# Designing a minibinder against a UPF0147 protein

The target was the UPF0147 protein ENI52_05330 from Thermoplasmata. The binding site lay on its helices, mainly along the stretch from Glu56 to Ser81, where Tyr73, Tyr74 and Ile76 sat among polar and charged residues such as Arg69, Thr70 and Ser77.

Target sequence: MKDEDLKKVFKMLDELSNDISVPRNIRRKAEEAKNILTGKEEPIDVRIASIISMFEELLSDPNIPTHGRTAIYYIISSLDSLTTS

The binder, 93 residues long, faced this site with its helices 3 and 4.

Starting binder sequence: SDLRRLIEEVLEELRGGTADIDEAIEKILKSVSDDESEGLREFKRVLKFMFKQFKKQVKKTSSSEKQRKIIAQATDDMYAAYDKFKKLAKEEQ

This is the structural model for those sequences.
Amino acid sequence: MKDEDLKKVFKMLDELSNDISVPRNIRRKAEEAKNILTGKEEPIDVRIASIISMFEELLSDPNIPTHGRTAIYYIISSLDSLTTS
Amino acid sequence: SDLRRLIEEVLEELRGGTADIDEAIEKILKSVSDDESEGLREFKRVLKFMFKQFKKQVKKTSSSEKQRKIIAQATDDMYAAYDKFKKLAKEEQ
Repeated sequence: MKDEDLKKVFKMLDELSNDISVPRNIRRKAEEAKNILTGKEEPIDVRIASIISMFEELLSDPNIPTHGRTAIYYIISSLDSLTTS
Repeated sequence: SDLRRLIEEVLEELRGGTADIDEAIEKILKSVSDDESEGLREFKRVLKFMFKQFKKQVKKTSSSEKQRKIIAQATDDMYAAYDKFKKLAKEEQ
């Protein structure tokens, strides 16, 4: 598990949480994901799975603009790649 | 565009069971690049996840109307991922 990969995901989350062109609930979930990712309450694998699950649920929302959906997919795929090794 | 039509065609084949995810990915990647790069590997990873999600969504409904909407959304999502990949590759030049 590489610090560079985690830093990249954190950057994606930070950009999403500050993107005023997406609905507020999406921005709040991105902020929550940053806190989960940097927390120490649970193993990193559990924290990553929680974030993926949270964002998968968000993808069912028809009101997310296209660039927000793209950001979510890139975040999820990056997180998923961290758990497969 | 030609890529958007290809994506939609591939999604129809996947929905109809005439192709699997690996075949679908190969068709898309063959049309967009023959060079290895970090951006391409990232795009492939995103694409694989998107195809998996597409199959899950299609299996949840037998409604033609809902499946058509699922295909349309998946087409837009995959093209947007490609567009992001191309923009990132351009910035590295």

All structures and outcomes below were computed, and none was checked by experiment. Each step made one or more replacements in the best design so far and was judged against that design.

## Step 1: E42K+F43K+D77M+A80M

On binder helix 3, Glu42 formed a salt bridge with target Lys8 and lay against target Tyr74, which Phe43 grazed. On helix 4, Asp77 paired with target Arg69 and touched target Tyr73, while Ala80 brushed target Thr66 and Thr70.

Together, these replacements were predicted to make the binder bind much worse, and they were dropped. The binder could no longer be placed reliably. Removing acidic partners of positive target residues was a plausible cause, but the individual effects could not be separated.

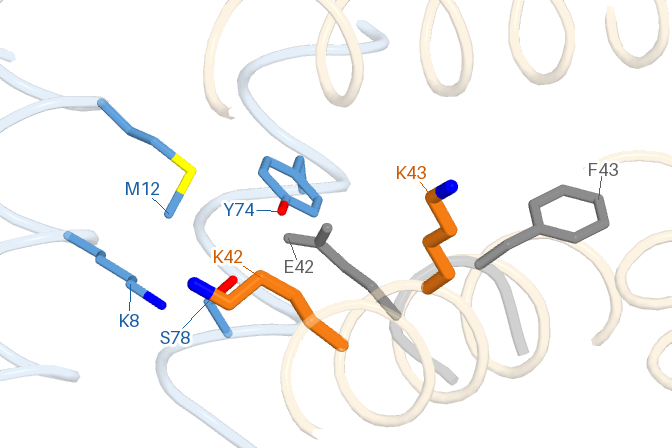
E42K and F43K near target Lys8 and Tyr74, with old side chains in gray, new ones in orange and target residues in blue. These views use one predicted model apiece and draw its polar contacts as dashes; the discussion ignores those that don't recur across predictions.

## Step 2: V46F+K84V

Binder Val46, on helix 3, rested against target Tyr74 and Ser77. Binder Lys84, on helix 4, lay along target Thr70 and Tyr74.

The pair made predicted binding far weaker and was discarded. Phe46 met target Tyr73 instead, Val84 hardly reached Thr70, and the backbone hydrogen bond from binder Ala81 to Tyr74 disappeared. Enlarging one side chain while shortening the other probably spoiled the fit around Tyr74.

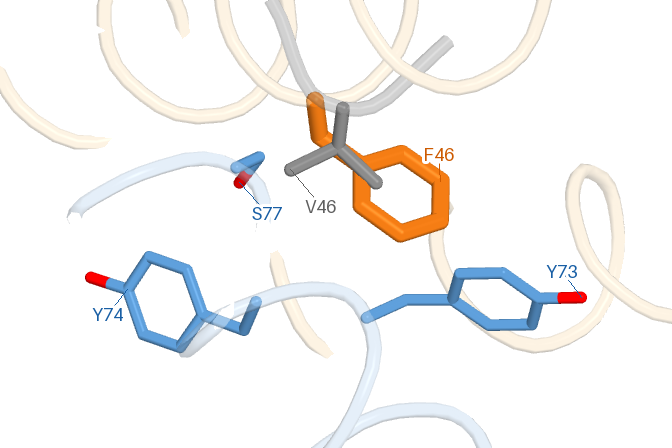
V46F beside target Tyr73, Tyr74 and Ser77.

## Step 3: M50A

Binder Met50, on helix 3, leaned on the ring of target Tyr73.

Introduced into this binder, M50A was a predicted setback for binding, so methionine stayed. Ala50 still touched Tyr73, and binder Lys56 gained a salt bridge with target Glu56. A lone methyl group presumably covered too little of the aromatic ring.

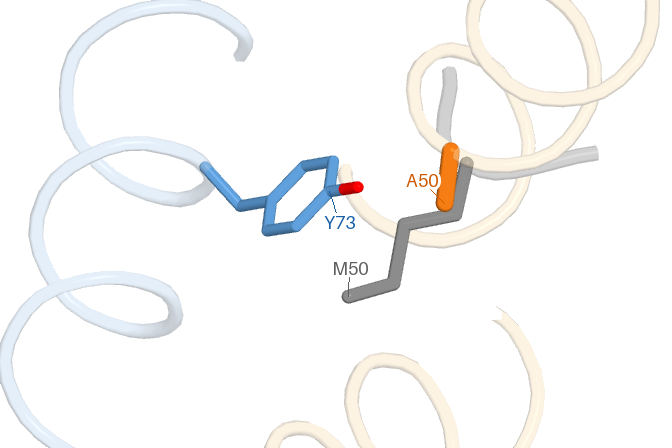
M50A beside target Tyr73.

## Step 4: F49L+M50I+A81Y+K84R

Binder Phe49, on helix 3, contacted target Glu56, Tyr73 and Ile76, and Met50 shared Tyr73. On helix 4, Ala81 made its backbone hydrogen bond to target Tyr74, and Lys84 touched target Thr70 and Tyr74.

Modelled binding was essentially unaffected, and the starting design was retained. Leu49 and Ile50 kept Tyr73 covered, Tyr81 lay against Thr70 and Tyr74, and Arg84 hydrogen-bonded to Tyr74. The salt bridge from binder Glu42 to target Lys8 was lost, so gains and losses may have cancelled.

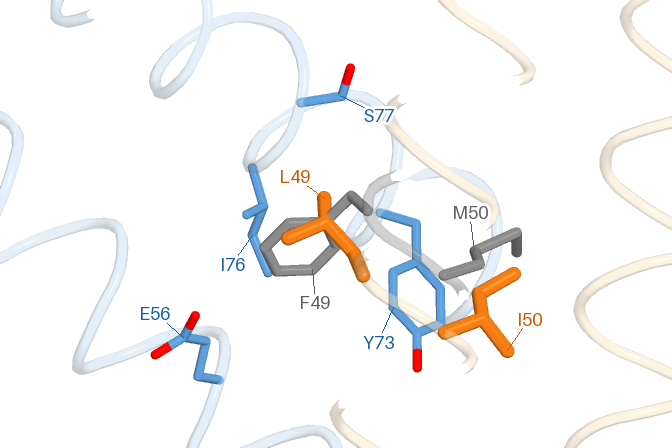
F49L and M50I with target Glu56, Tyr73, Ile76 and Ser77.

## Step 5: F43Y+R45E+Q53N+F85Q

Binder Phe43 and Phe85 only skimmed target Tyr74. On helix 3, Arg45 lay against target Ser81, and Gln53 made slight contact with target Glu56.

Predicted binding moved downward, and the set was left behind. Asn53 reached target Leu59 and hydrogen-bonded to target Tyr73, and Gln85 hydrogen-bonded to Tyr74. However, Glu45 lost Ser81, and binder Phe49 slipped off Tyr73. The lost packing may have outweighed the new polar bonds.

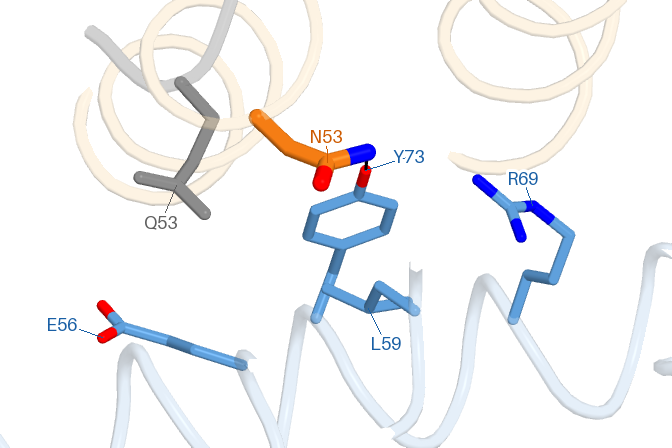
Q53N among target Glu56, Leu59, Arg69 and Tyr73.

## Step 6: Q73Y

Binder Gln73, on helix 4, lay alongside target Arg69.

All told, the Q73Y variant was expected to bind more weakly, and it was not kept. The tyrosine found no lasting partner, and binder Phe49 lost target Glu56. An aromatic ring can stack on arginine, but here the flexible glutamine apparently fitted better.

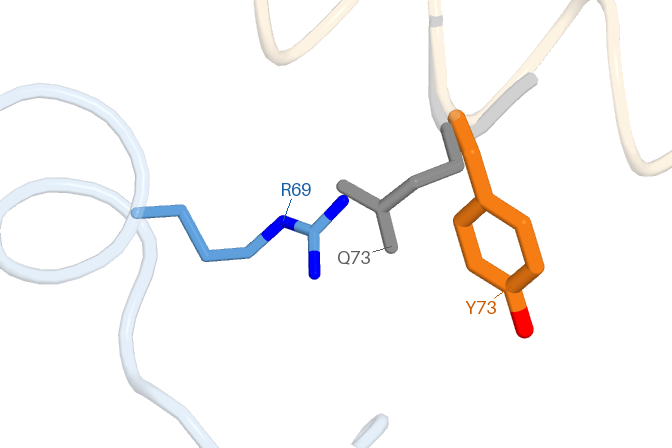
Q73Y near target Arg69.

## Step 7: E42N+K84M

Binder Glu42 paired with target Lys8 and touched target Tyr74, while binder Lys84 lay across target Thr70 and Tyr74.

The replacements were predicted to make the binder bind worse and were set aside. Met84 preserved the lysine's contacts, but Asn42 lost the salt bridge and scarcely reached Tyr74. Binder Ala81 also lost its hydrogen bond to that tyrosine. Despite new contacts elsewhere, a looser hold on Tyr74 could explain the decline.

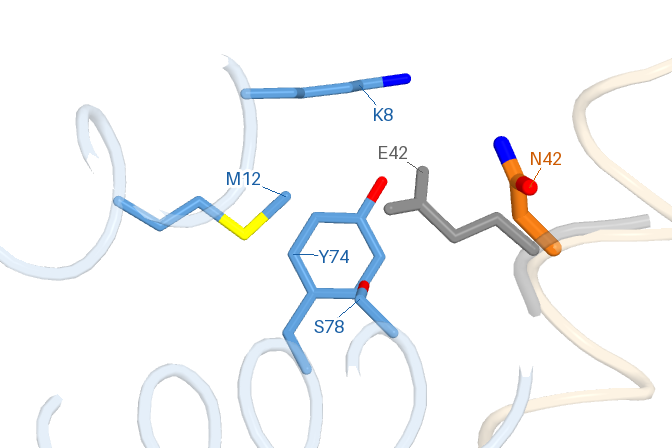
E42N near target Lys8 and Tyr74.

## Step 8: Q53K

Binder Gln53, on helix 3, had only a glancing contact with target Glu56.

Q53K made predicted binding stronger, and this variant became the best design so far. Lys53 settled against target Leu59 and Tyr73, with no salt bridge to Glu56. The benefit therefore probably came from laying its long hydrocarbon stem over nonpolar surface.

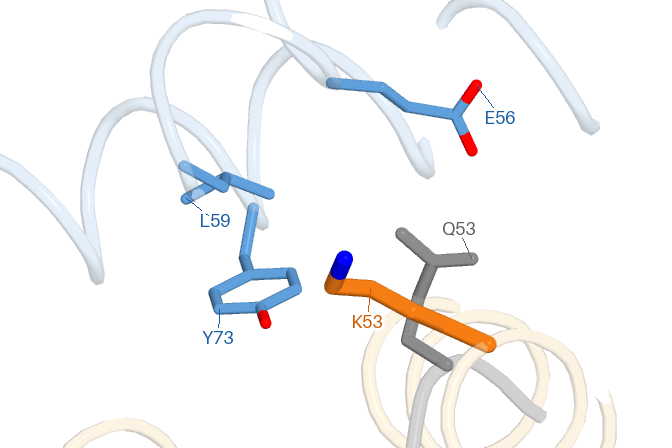
Q53K with target Glu56, Leu59 and Tyr73.

## Step 9: V46M+D77I

Binder Val46 sat against target Tyr74 and Ser77. Binder Asp77 formed its salt bridge with target Arg69 and, in this design, also hydrogen-bonded to target Tyr73.

The pair was a large setback for predicted binding and was not carried forward. Met46 touched both target tyrosines, and Ile77 lay against Arg69 and Tyr73, but the charge pairing was gone. Other helix 4 contacts lapsed too, suggesting that nonpolar bulk was a poor substitute for the carboxylate, although V46M may have contributed.

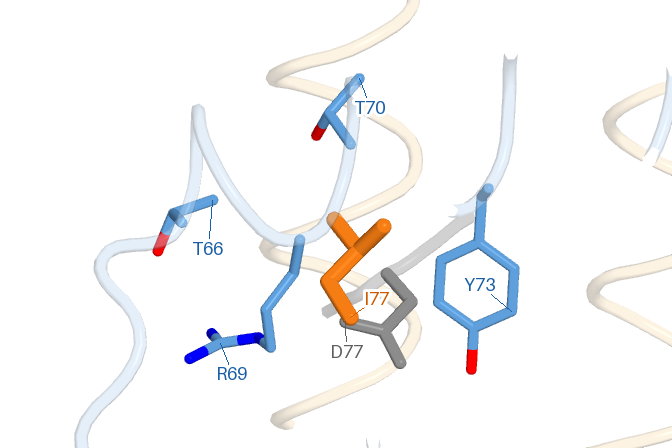
D77I among target Thr66, Arg69, Thr70 and Tyr73.

## Step 10: M50I+K53H+Q57E+D83K

Binder Met50 touched target Tyr73, and Lys53 touched target Leu59 and Tyr73. Neither Gln57, on helix 3, nor Asp83, on helix 4, had a steady partner on the target.

Modelled binding was enhanced, and all four replacements were carried forward. Ile50 held Tyr73, His53 held Leu59, and Glu57 made a new hydrogen bond to target Ser60, while Lys83 made no lasting contact. Binder Arg45 also gained a hydrogen bond to target Ser77. Anchoring helix 3 at Ser60 was a reasonable explanation, but no replacement was isolated.

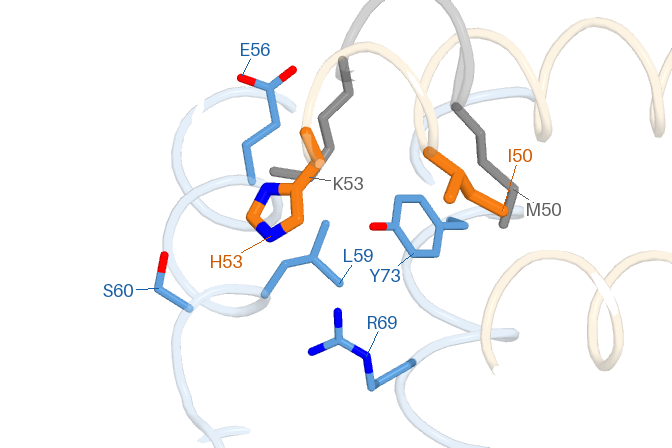
K53H and M50I near target Leu59, Ser60 and Tyr73.

## Step 11: E42R+F43H+A81M+K84R

All four original binder residues bordered target Tyr74: Glu42 and Lys84 lay against it, Phe43 grazed it, and Ala81 bonded to it through the backbone. Glu42 also paired with target Lys8, and Lys84 touched target Thr70.

Predicted binding went sharply downward, and the set was rejected. His43 now met Tyr74, but Arg42 lost the target, Met81 turned to target Thr70 and Tyr73, and Arg84 bonded to Thr70. Uncovering Tyr74, perhaps with repulsion between Arg42 and Lys8, was the likely cost.

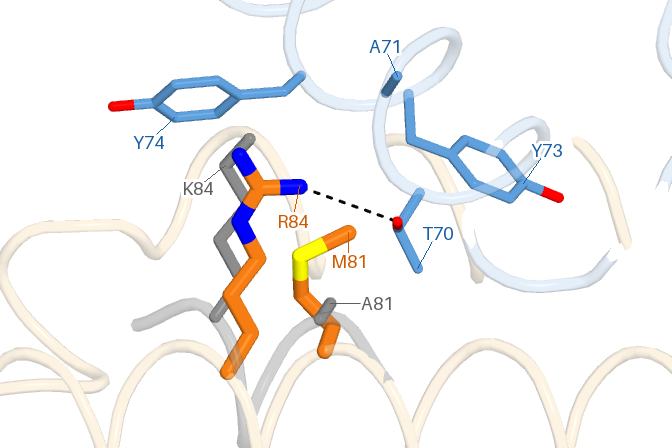
K84R and A81M beside target Thr70, Tyr73 and Tyr74.

## Step 12: D77M

Binder Asp77 held target Arg69 in a salt bridge and touched target Tyr73.

The D77M variant was expected to bind far more weakly, so aspartate remained. No dependable binding arrangement emerged. This single replacement echoed steps 1 and 9, supporting the inference that the charge pair with Arg69 anchored helix 4.

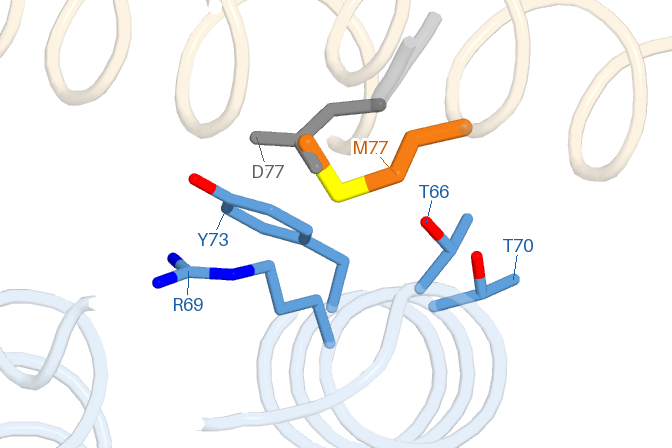
D77M near target Thr66, Arg69, Thr70 and Tyr73.

## Step 13: R45S+E57L

Binder Arg45 hydrogen-bonded to target Ser77 and lay against target Ser81. Further along helix 3, Glu57 hydrogen-bonded to target Ser60.

The pair was predicted to make the binder bind much worse and was abandoned. Neither new residue kept hold of the target, and the binder shifted. Serine was probably too short and leucine could not make a side-chain hydrogen bond, so the helix lost tethers on both sides of its central contacts.

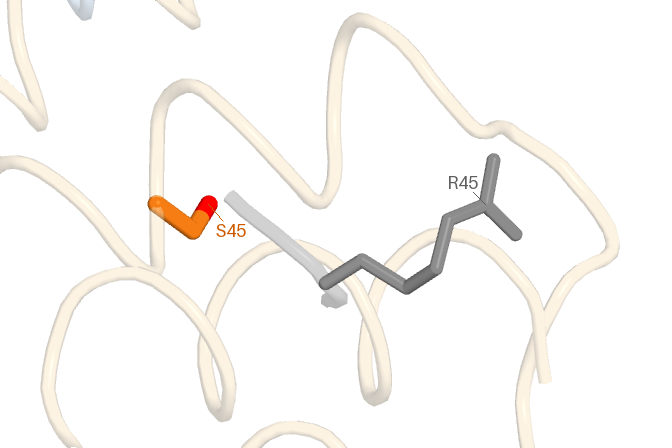
R45S, with the old binder laid onto the new pose and no target residue close enough to draw.

## Step 14: F43M+I50V+E57T+A80T

Binder Phe43 skimmed target Tyr74, Ile50 rested on target Tyr73, Glu57 bonded to target Ser60, and Ala80 lightly touched target Thr66 and Thr70.

The combination made computed binding far weaker and was not adopted. Thr80 fitted more closely against both threonines and Val50 still met Tyr73, but Met43 and Thr57 had no stable contact. Binder Arg45 and Ala81 also lost their hydrogen bonds. Shortening the side chains at 50 and 57 may have loosened the interface.

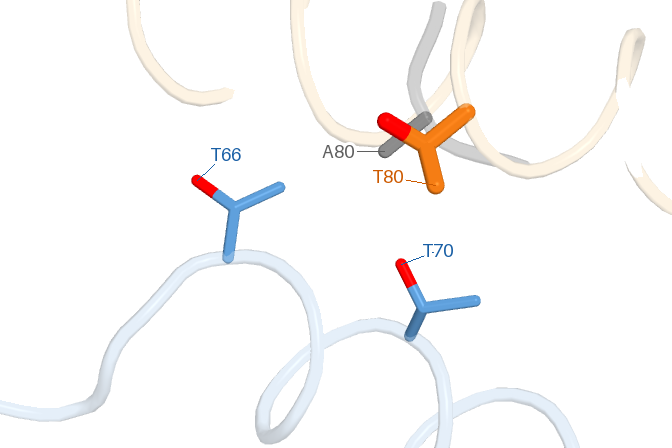
A80T beside target Thr66 and Thr70.

## Step 15: K56A

Binder Lys56, on helix 3, only just reached target Glu56.

K56A was a neutral change for predicted binding, and the best design so far kept its lysine. Ala56 made no steady contact. Although the opposite charges had paired in some other variants, the lysine seemed to contribute little here.

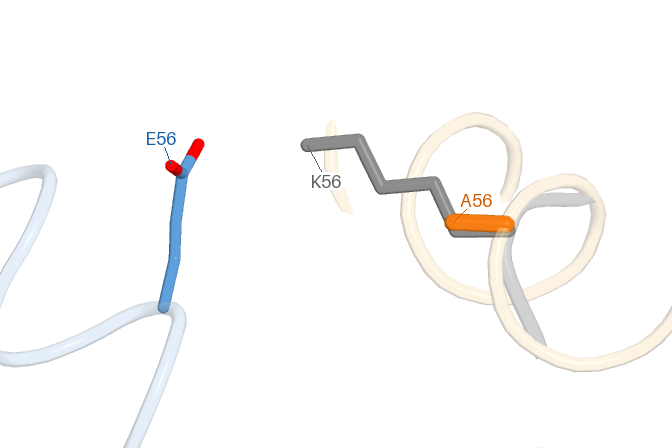
K56A near target Glu56.

## Step 16: E57F

Binder Glu57 hydrogen-bonded to the hydroxyl of target Ser60.

Modelled binding was greatly diminished by E57F, which was discarded. Phe57 found no stable partner, and the binder took up a different position. Earlier designs had managed with glutamine and no bond here, so a bulky nonpolar ring at this polar edge may have mattered as well as the lost bond.

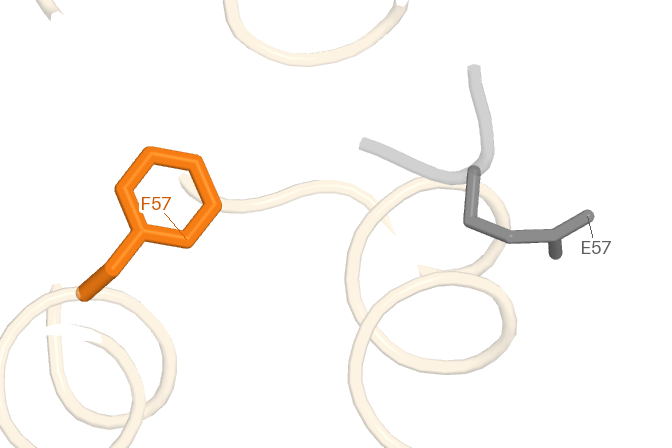
E57F, with the old binder overlaid on the new pose and no target residue near enough to show.

## Step 17: I50Q+Q73R+A81R+F85G

Binder Ile50 lay on target Tyr73, and binder Gln73 on target Arg69. Binder Ala81 hydrogen-bonded to target Tyr74, which Phe85 grazed.

Predicted binding turned steeply downward, and none of these replacements was kept. The complex could not be modelled with confidence, leaving no contacts to interpret. Possible causes included a polar group against Tyr73, positive charge facing Arg69, and a glycine destabilizing helix 4.

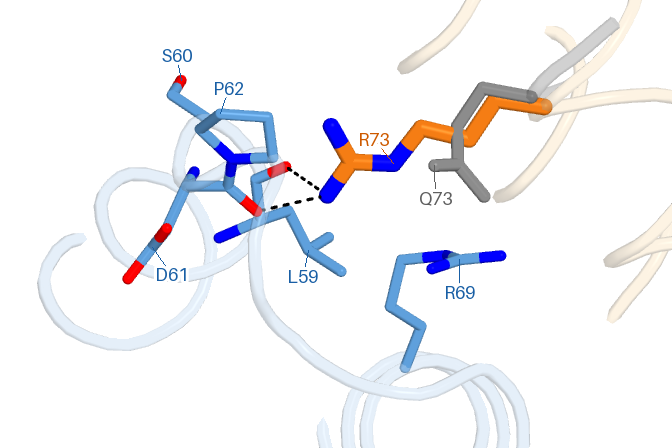
Q73R near target Leu59, Ser60 and Arg69.

## Step 18: E42L+F49H

Binder Glu42 paired with target Lys8 and touched target Tyr74. Binder Phe49 by now lay against target Tyr73, Ile76, Ser77 and Asp80.

All told, this variant was predicted to bind more strongly, and it became the best design so far. Leu42 gave up the salt bridge but nestled against Tyr74 and Ser77. His49 kept the ring contacts and added a hydrogen bond to Asp80. Binder Arg45 exchanged its bond to Ser77 for a salt bridge with Asp80 and a hydrogen bond to target Thr84, and the backbone of binder Val46 bonded to Ser77. Nonpolar packing and this polar network probably helped, though the two replacements were not tried separately.

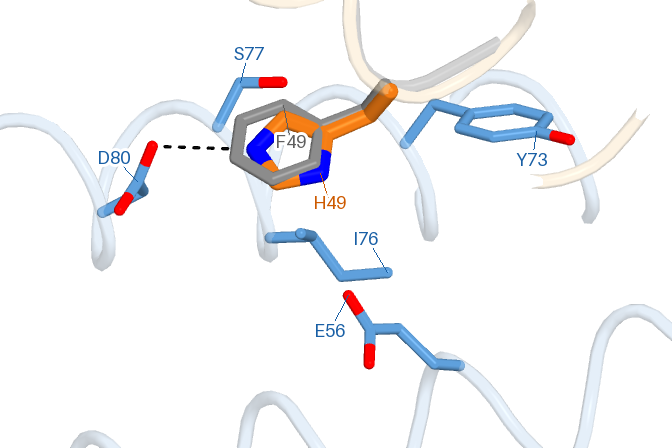
F49H among target Tyr73, Ile76, Ser77 and Asp80.

## The final design

The design from step 18 was the best overall, with a confidently modelled interface and predicted binding far better than at the start. It carried E42L+F49H+M50I+Q53H+Q57E+D83K. Its His53 also hydrogen-bonded to the backbone of target Leu59. One possible strain was the closeness of binder Glu38 to the similarly charged target Asp5.

Final binder sequence: SDLRRLIEEVLEELRGGTADIDEAIEKILKSVSDDESEGLRLFKRVLKHIFKHFKKEVKKTSSSEKQRKIIAQATDDMYAAYKKFKKLAKEEQ

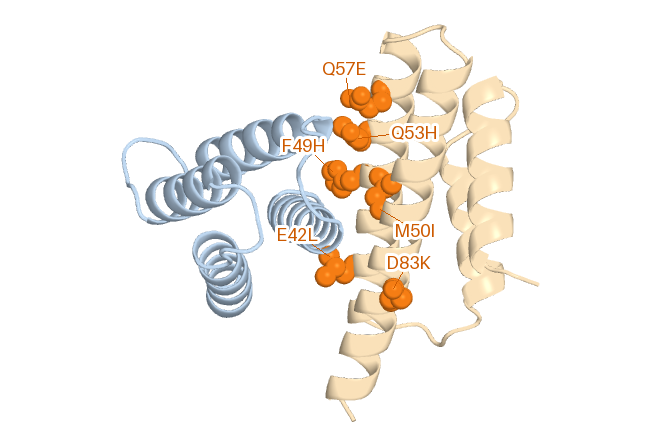
The final complex, with the target in pale blue, the binder in pale orange and side chains that differ from the start as orange spheres.

## What this target wants from a binder

The predictions favored close nonpolar cover for target Tyr73 and Tyr74. Binder Val46, methionine or isoleucine at 50, Leu42 and the stem of Lys84 supplied it, supported by the backbone bond from Ala81. At binder position 53, lysine or histidine suited target Leu59.

Around this center, they favored well-matched polar partners. Binder Asp77, paired with target Arg69, had the clearest support, with Gln73 alongside it. Binder Glu57 bonded to target Ser60, while Arg45 and His49 converged on target Asp80. The salt bridge to target Lys8 appeared dispensable, and binder Lys56 mattered little.

Single replacements argued against methionine at binder position 77, alanine at 50, and aromatic rings at 57 and 73. Less certainly, because they came only in combinations, the predictions also disfavored positive charge at 42, larger side chains at 46, and loss of the arginine at 45.